Scientist: How does an antibody grip a patch that mixes exposed greasy side chains, bare backbone and charged groups? That is the problem posed by thioredoxin 1 from Sphingobacterium, around its WCGPC motif.

The target is: MIFLDQKSDKPRFMQFTAAWCGPCRVLNPIVDNIKSQKPAEVDFMRIDVDTQSDIAEEFNIRGVPTIILLDKDGKISWRHTGLASEKEIINQIDSLL

The starting antibody Fv is: VH: EVQLVESGGGLVQPGGSLRLSCAASGFTFKGPPDHWVRQAPGKGLEWVGWINPSLGDTDYADSVKGRFTISADTSKNTAYLQMNSLRAEDTAVYYCARGGYTMDYWGQGTLVTVSS VL: DIQMTQSPSSLSASVGDRVTITCRASQDIFNLLAWYQQKPGKAPKLLIYSASSKASGVPSRFSGSGSGTDFTLTISSLQPEDFATYYCQQGLEYPITFGQGTKVEIK

Folding the sequences together gives this model.
């Protein structure tokens, strides 16, 4: 397990994406804006399911975009497939801070 | 050079079955999903369904759900459309296309005629 | 499901005319709209993706615009090879849906 069940000093926000995914391009700037607001509170990572398939397999990713939010113990606090609003993403992140 | 070639079209009776193939060349099968799109004579385009072989994800239009199945053989760089319980309204040219949510590459199409 | 409505269903125009085709989505699809050109007996060809980005090899006279629910394909100076049927397509969610098509005919 690279991420799941591994302790970290911050929550981890994992965004699963692919080059061919149109809706992923809509989500990217939303996540980038949130990252600019919370650079110290959360580790943000963007994972390409075609080139980083081992990580996608770890979380059983079946579609893109998918958001996995991990708490500090590496437990999934939120899993979401599809677009999400900035407000919903921030609410989920804030629940772990 | 990227090419998609459909095959397997023909005349079939109502209630029958037919399997279409979409052979891809010029890129690996991994990456963008395979779509099937059909066009009834003189009509517009209708999306039939898709498969993403990397994720194993599929989806279908309501008009074919439960009757059509899309599969892929990555070793042969080929996608398949299995059509069962065919109806007259399934008569169309069937295209395979490759792309994410937009379809960058299209085959030439194969005609399926469902008639007594 | 997202319905795509094109206008007009057909139009007649002369070589050199500026042609405008519109497409309306039943809900916000952001910029996730594609335009295709189809000539009789041929497969569709992608012209525009992401509302305004031209696909490879597409002449400069083709342009796309719009976001949200209202989108436009413009041909700035119609050429003889542009007489075809044009389709819009939403790329936000499955099932993928197309507009009903706009046939562009020679006047």
């Amino acid at each position: 397990m690279i991420f799941l069940d591994q302790k970290s000093d911050k929550p981890r926000f994992m965004q699963f994406t692919a080059a061919w995914c149109g809706p992923c391009r809509v989500l990217n700037p939303i996540v980038d804006n949130i990252k600019s607001q919370k650079p110290a509170e959360v580790d943000f990572m963007r994972i390409d399911v075609d080139t980083q398939s081992d990580i996608a397999e770890e979380f059983n990713i079946r579609g893109v975009p998918t958001i996995i939010l991990l708490d500090k113990d590496g437990k999934i606090s939120w899993r979401h497939t599809g677009l999400a609003s900035e407000k919903e993403i921030i609410n989920q992140i804030d629940s772990l801070l | 050079e990227v090419q998609l070639v459909e095959s397997g079209g023909g005349l079939v009776q109502p209630g029958g079955s037919l399997r279409l193939s979409c052979a891809a060349s010029g890129f690996t099968f991994k990456g963008p999903p395979d779509h099937w799109v059909r066009q009834a004579p003189g009509k517009g385009l209708e999306w039939v369904g898709w498969i993403n072989p990397s994720l194993g994800d599929t989806d279908y239009a309501d008009s074919v759900k439960g009757r059509f199945t899309i599969s892929a053989d990555t070793s042969k760089n080929t996608a398949y459309l299995q059509m069962n319980s065919l109806r007259a309204e399934d008569t169309a040219v069937y295209y395979c296309a490759r792309g994410g949510y937009t379809m960058d590459y299209w085959g030439q199409g194969t005609l399926v005629t469902v008639s007594s | 499901d997202i319905q795509m409505t094109q206008s007009p269903s057909s139009l007649s125009a002369s070589v050199g005319d500026r042609v405008t085709i519109t497409c309306r989505a039943s809900q916000d699809i952001f910029n996730l709209l594609a335009w295709y050109q189809q000539k009789p007996g041929k497969a569709p060809k992608l012209l525009i993706y992401s509302a305004s980005s031209k696909a490879s090899g597409v002449p400069s006279r083709f342009s796309g615009s719009g976001s949200g629910t209202d989108f436009t394909l413009t041909i700035s100076s119609l050429q003889p090879e542009d007489f075809a049927t044009y389709y819009c397509q939403q790329g936000l969610e499955y099932p993928i849906t197309f507009g009903q098509g706009t046939k562009v005919e020679i006047k």

Colleague: Nonpolar surfaces need covering, and any polar group that loses its water needs a partner. Every structure and binding effect here is computed, not measured. Numbering runs sequentially along each chain. Binder residues carry VH or VL, and unlabelled residues are the target's.

Scientist: The first trial pairs VH L55N with VH Y101S. The leucine, in CDR-H2, rests on V49, R62 and G63, and the tyrosine, in CDR-H3, on P23. What happens?

Colleague: By the model, this is far less likely to bind than the start. No reliable pose emerges. Both swaps remove nonpolar surface, which may explain it.

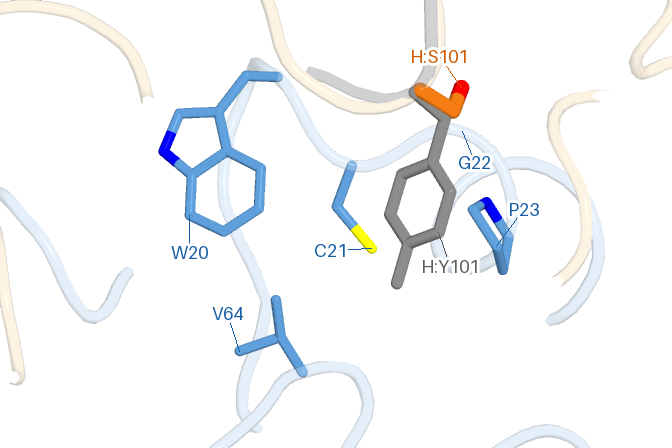
VH Y101S overlaid on the earlier pose near W20, P23 and V64, with the old side chain gray, the new one orange and target residues blue. In every panel, a dashed line is a polar contact in that particular model; the text goes by what most predictions agree on, which may be fewer bonds.

Scientist: What about VH Y101S with VL L32W? That CDR-L1 leucine lies against G22, P23 and V26 on a target helix.

Colleague: Predicted binding again becomes far less likely, and the placement is uncertain. Tryptophan may crowd the helix, but the serine could equally be responsible.

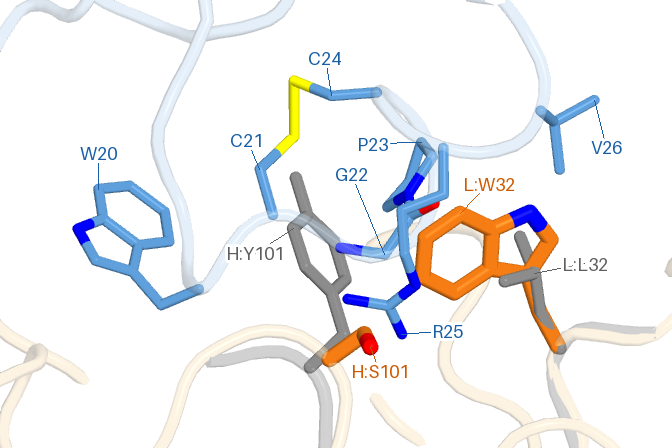
VL L32W and VH Y101S overlaid on the earlier pose near G22, P23 and V26.

Scientist: Next come VH G56S, at a glycine with no lasting contact, and VL F30K, at a ring covering V26 and L83.

Colleague: The model finds this less likely to bind and settles on no pose. A charged lysine is probably a poor cover for those hydrophobic residues.

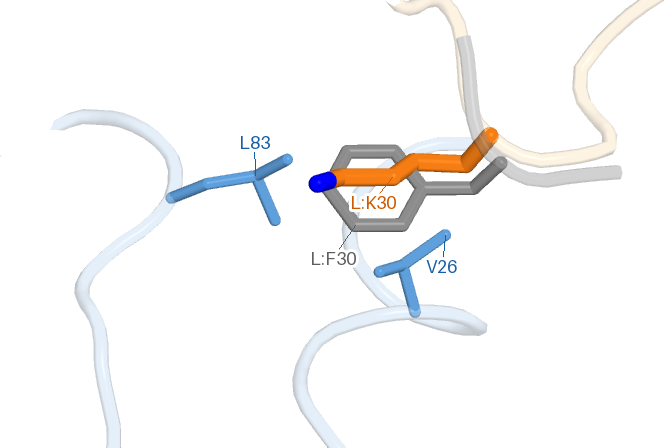
VL F30K beside V26 and L83.

Scientist: VH P32 only grazes W20. Suppose VH P32A joins VH L55Q, at the leucine over V49, R62 and G63?

Colleague: The modelled chance of binding falls, with no dependable structure. Glutamine brings an amide to a nonpolar contact, and losing proline may loosen CDR-H1.

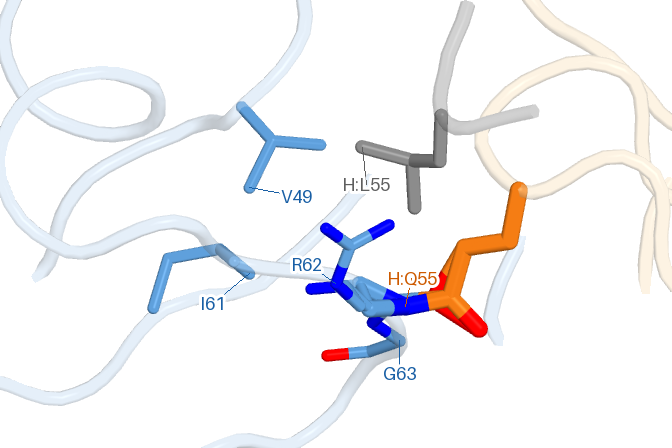
VH L55Q beside V49, I61, R62 and G63.

Scientist: How about VL L32S and VL L92I? The first leucine meets the helix, and the second, in CDR-L3, touches L83.

Colleague: That pair is less likely to bind, by the model, and its pose is unresolved. Serine may leave the helix uncovered, while isoleucine branches closer to the backbone and may fit differently.

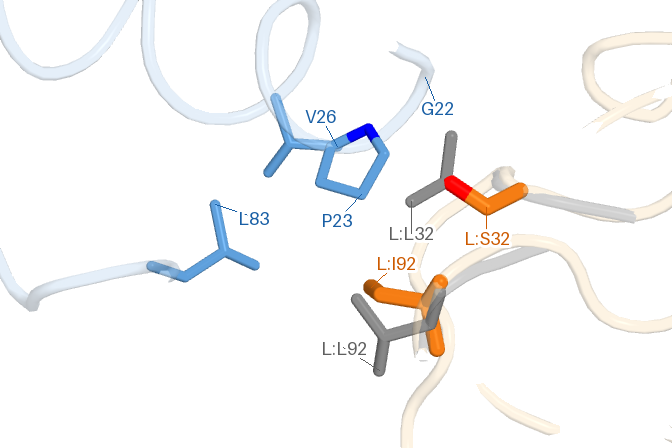
VL L32S and VL L92I overlaid on the earlier pose near G22, P23, V26 and L83.

Scientist: Take VH S54V, where serine brushes D50, with VH L55N at the V49 contact.

Colleague: Binding is predicted to be less likely, and no pose is trustworthy. Valine cannot hydrogen-bond to D50 through its side chain, and asparagine is more polar than leucine, so either could contribute.

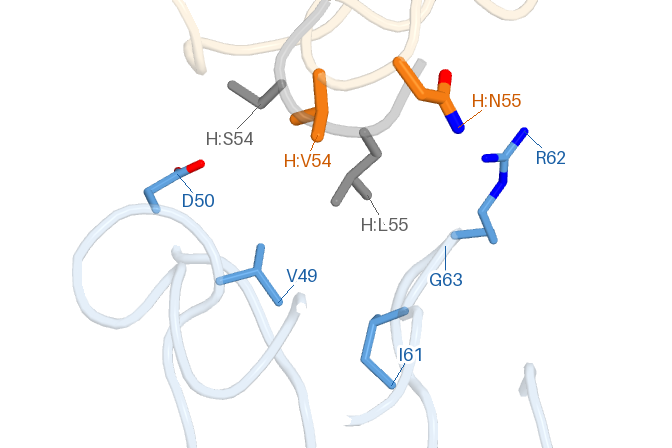
VH L55N and VH S54V near V49, D50 and R62.

Scientist: And VH L55P at that same contact, plus VL G91D, where glycine just reaches P23?

Colleague: This too comes out less likely to bind, with no firm placement in the model. Proline constrains the loop, and aspartate may put an unpaired charge beside P23.

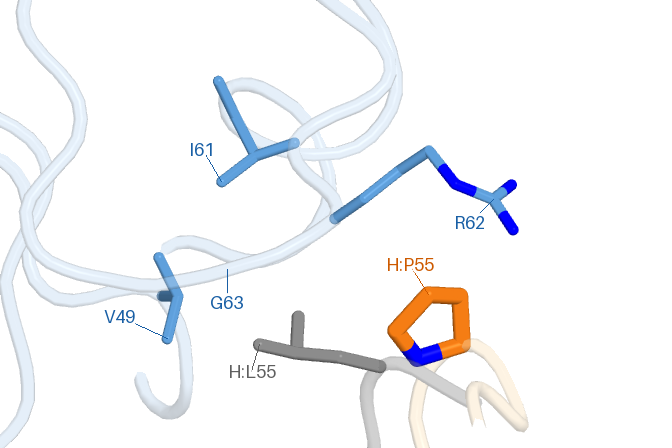
VH L55P beside V49, I61, R62 and G63.

Scientist: Now VH G56D changes the glycine without a stable contact, and VH Y101L replaces the ring on P23.

Colleague: The model rates it far less likely to bind and gives no convincing pose. Hydrophobicity alone may not suffice at VH 101, or the loop may need its glycine.

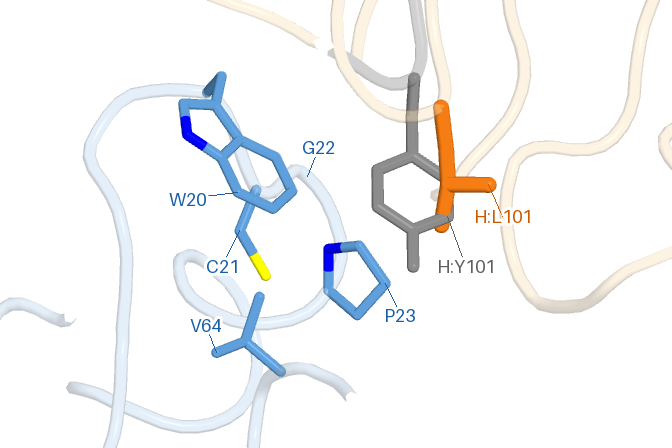
VH Y101L near W20, G22, P23 and V64.

Scientist: VH G31 lightly touches W20. What does VH G31R do alongside VL L32V, on the helix?

Colleague: It is much less likely to bind, by the model, with the arrangement left unclear. Valine may fall short of the helix, though arginine's effect cannot be separated out.

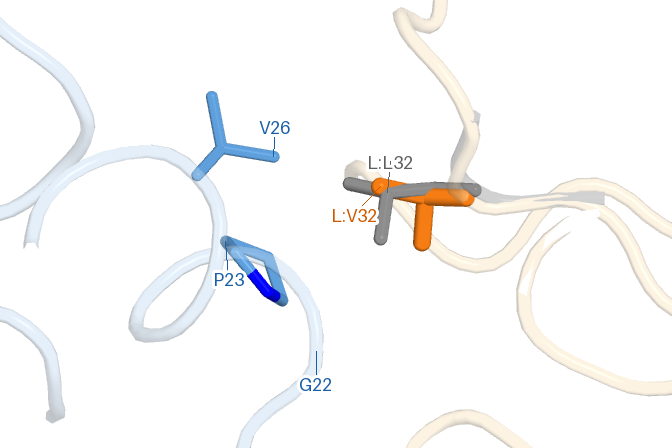
VL L32V overlaid on the earlier pose near G22, P23 and V26.

Scientist: VH G31M and VH G100L both enlarge glycines that skim W20. How do they fare?

Colleague: The predicted likelihood of binding drops sharply. Without a credible pose I can only guess, but CDR-H3 may need a small or flexible residue at VH 100.

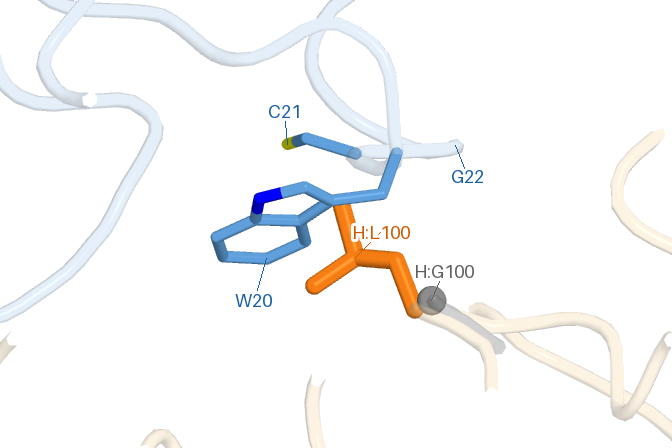
VH G100L overlaid on the earlier pose near W20, C21 and G22.

Scientist: Then there is VH G100Y, by W20, with VL L32F, against G22, P23 and V26.

Colleague: Far less likely to bind, says the model, again without a settled pose. Either ring might crowd the site. The start remains the best design so far.

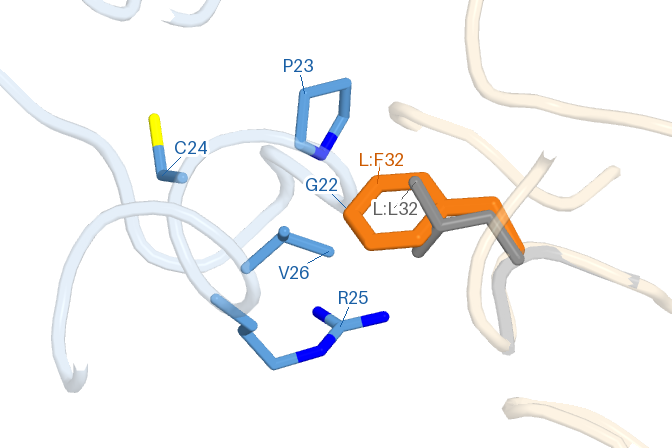
VL L32F overlaid on the earlier pose near G22, P23 and V26.

Scientist: Consider VH G31K and VH N52V. The glycine grazes W20, and the asparagine lies against it.

Colleague: By the model, this is more likely to bind, so both swaps carry forward. VH V52 keeps the W20 contact, VH K31 has no steady partner, and VH Y101 gains a hydrogen bond to the V64 backbone. Valine plausibly suits the indole ring better than an amide does, but neither swap is tested alone.

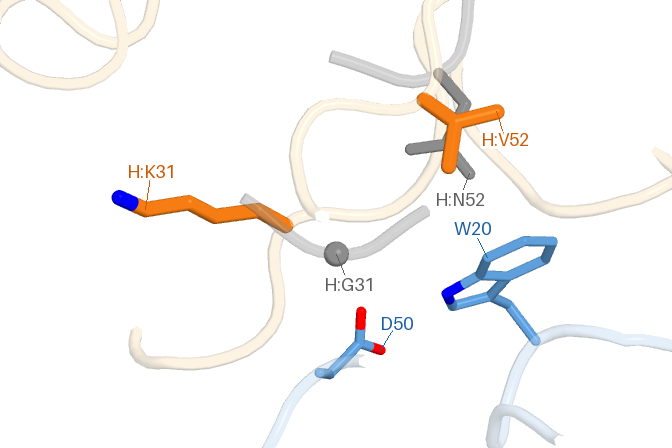
VH N52V and VH G31K near W20 and D50.

Scientist: On that design, VH Y101 touches C21 and P23 and bonds to V64, while VL N31 scarcely reaches V26. What follows from VH Y101D with VL N31F?

Colleague: The design becomes far more likely to bind, by the model, and is now the best design so far. VH D101 forms a salt bridge with R25, nestles against G22 and hydrogen-bonds to its backbone. Its own backbone bonds to that of W20. VL F31 lies on R25 and V26.

A carboxylate probably suits this spot because the start of a helix exposes backbone NH groups, here with an arginine nearby. The phenyl ring adds nonpolar cover, so the credit may be shared.

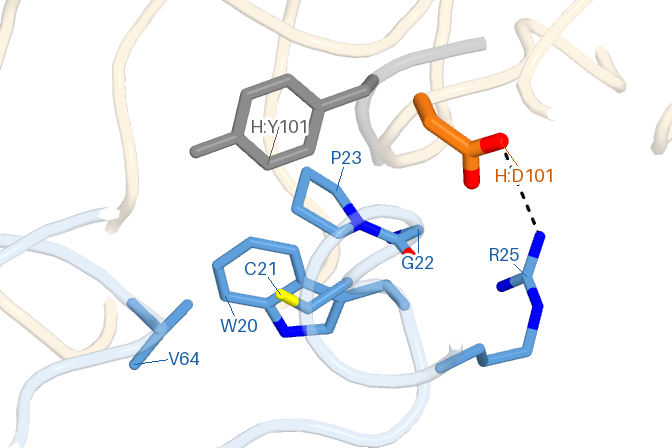
VH Y101D near W20, G22, P23, R25 and V64.

Scientist: From there, VH D101Y replaces the partner of G22 and R25, and VL F30Y alters the ring on V26 and L83. The result?

Colleague: It is predicted to be far less likely to bind than the best design so far. VL Y30 keeps the same neighbours, but VH Y101 returns to C21 and P23 without the salt bridge or hydrogen bonds. That points to the aspartate, although the added VL hydroxyl could also cost something.

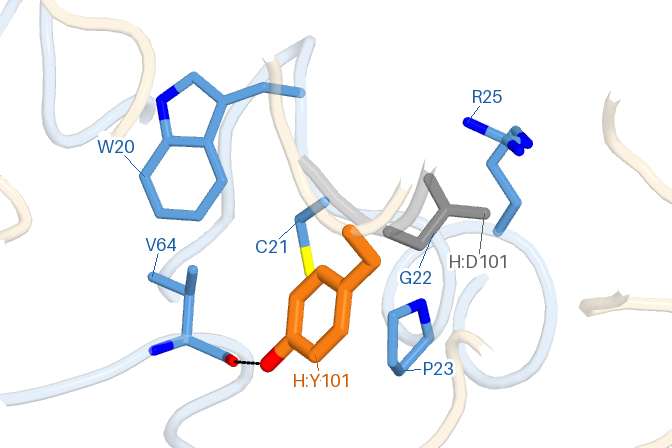
VH D101Y near C21, G22, P23 and R25.

Scientist: VH L55 now covers V49, I61, R62 and G63, and VH G99 has no regular contact. What of VH L55F with VH G99D?

Colleague: The model makes binding less likely. VH F55 touches the same residues, VH D99 finds no steady partner, and VH P53 replaces VH P33 against W20. These contacts don't clearly explain the decline.

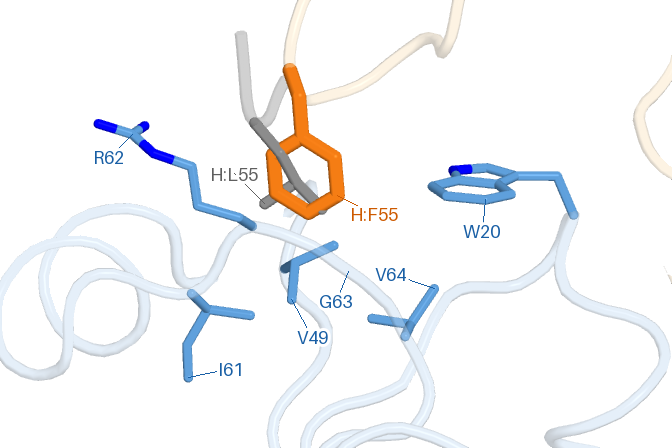
VH L55F beside V49, I61, R62 and G63.

Scientist: And VH V52P, at the valine on W20, combined with VH D101Y, at the aspartate held by G22 and R25?

Colleague: Modelled binding is much less likely. VH P52 still meets W20, as VH P53 now does. VH Y101 keeps the backbone bond to W20 and touches G22 and R25, but the salt bridge and the G22 bond vanish. VH L55 also leaves R62 and G63, and VL S50 loses its hydrogen bond to R25. The missing carboxylate probably matters, and proline may reshape CDR-H2.

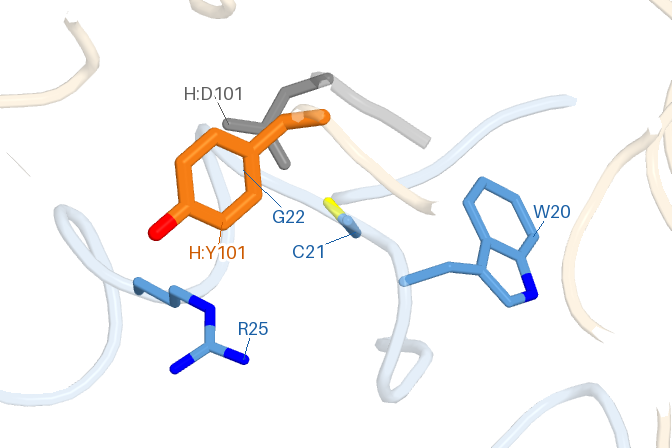
VH D101Y near W20, C21, G22 and R25.

Scientist: Which design is best overall?

Colleague: The one carrying VH G31K, VH N52V, VH Y101D and VL N31F. By the model, it is far more likely to bind than the start, and its interface is confidently predicted.

Its sequence is: VH: EVQLVESGGGLVQPGGSLRLSCAASGFTFKKPPDHWVRQAPGKGLEWVGWIVPSLGDTDYADSVKGRFTISADTSKNTAYLQMNSLRAEDTAVYYCARGGDTMDYWGQGTLVTVSS VL: DIQMTQSPSSLSASVGDRVTITCRASQDIFFLLAWYQQKPGKAPKLLIYSASSKASGVPSRFSGSGSGTDFTLTISSLQPEDFATYYCQQGLEYPITFGQGTKVEIK

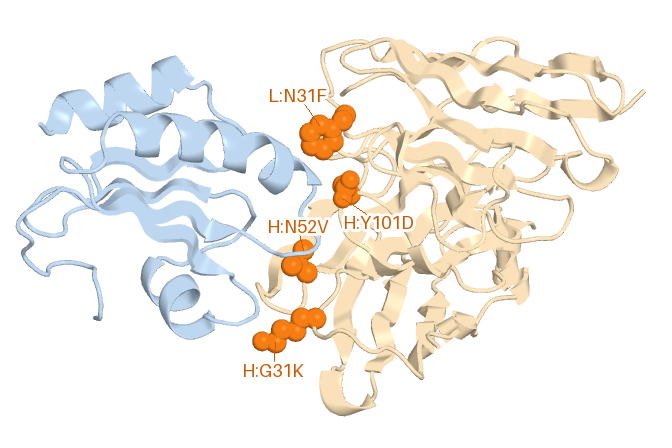
The whole final complex, with the target pale blue, the binder pale orange and side chains that differ from the start as orange spheres.

Scientist: So what does this target want from a binder?

Colleague: The predictions favor an aspartate at VH 101, meeting the G22 backbone and R25, with VL S50 also bonding to R25. They favor nonpolar cover for W20 from VH P33, VH W50 and VH V52, and for the helix and L83 from VL F30, VL F31, VL L32 and VL L92. On the neighbouring loops, VH L55 spans V49 and I61 through G63, flanked by VH S54 hydrogen-bonding to D50 and VH D57 forming a salt bridge with R62.

They disfavor tyrosine at VH 101, replacing the leucines at VH 55 or VL 32, adding bulk at VH 100 and putting a charge at VL 30. Every swap came with a partner, so these preferences are inferences, best supported for the aspartate at VH 101.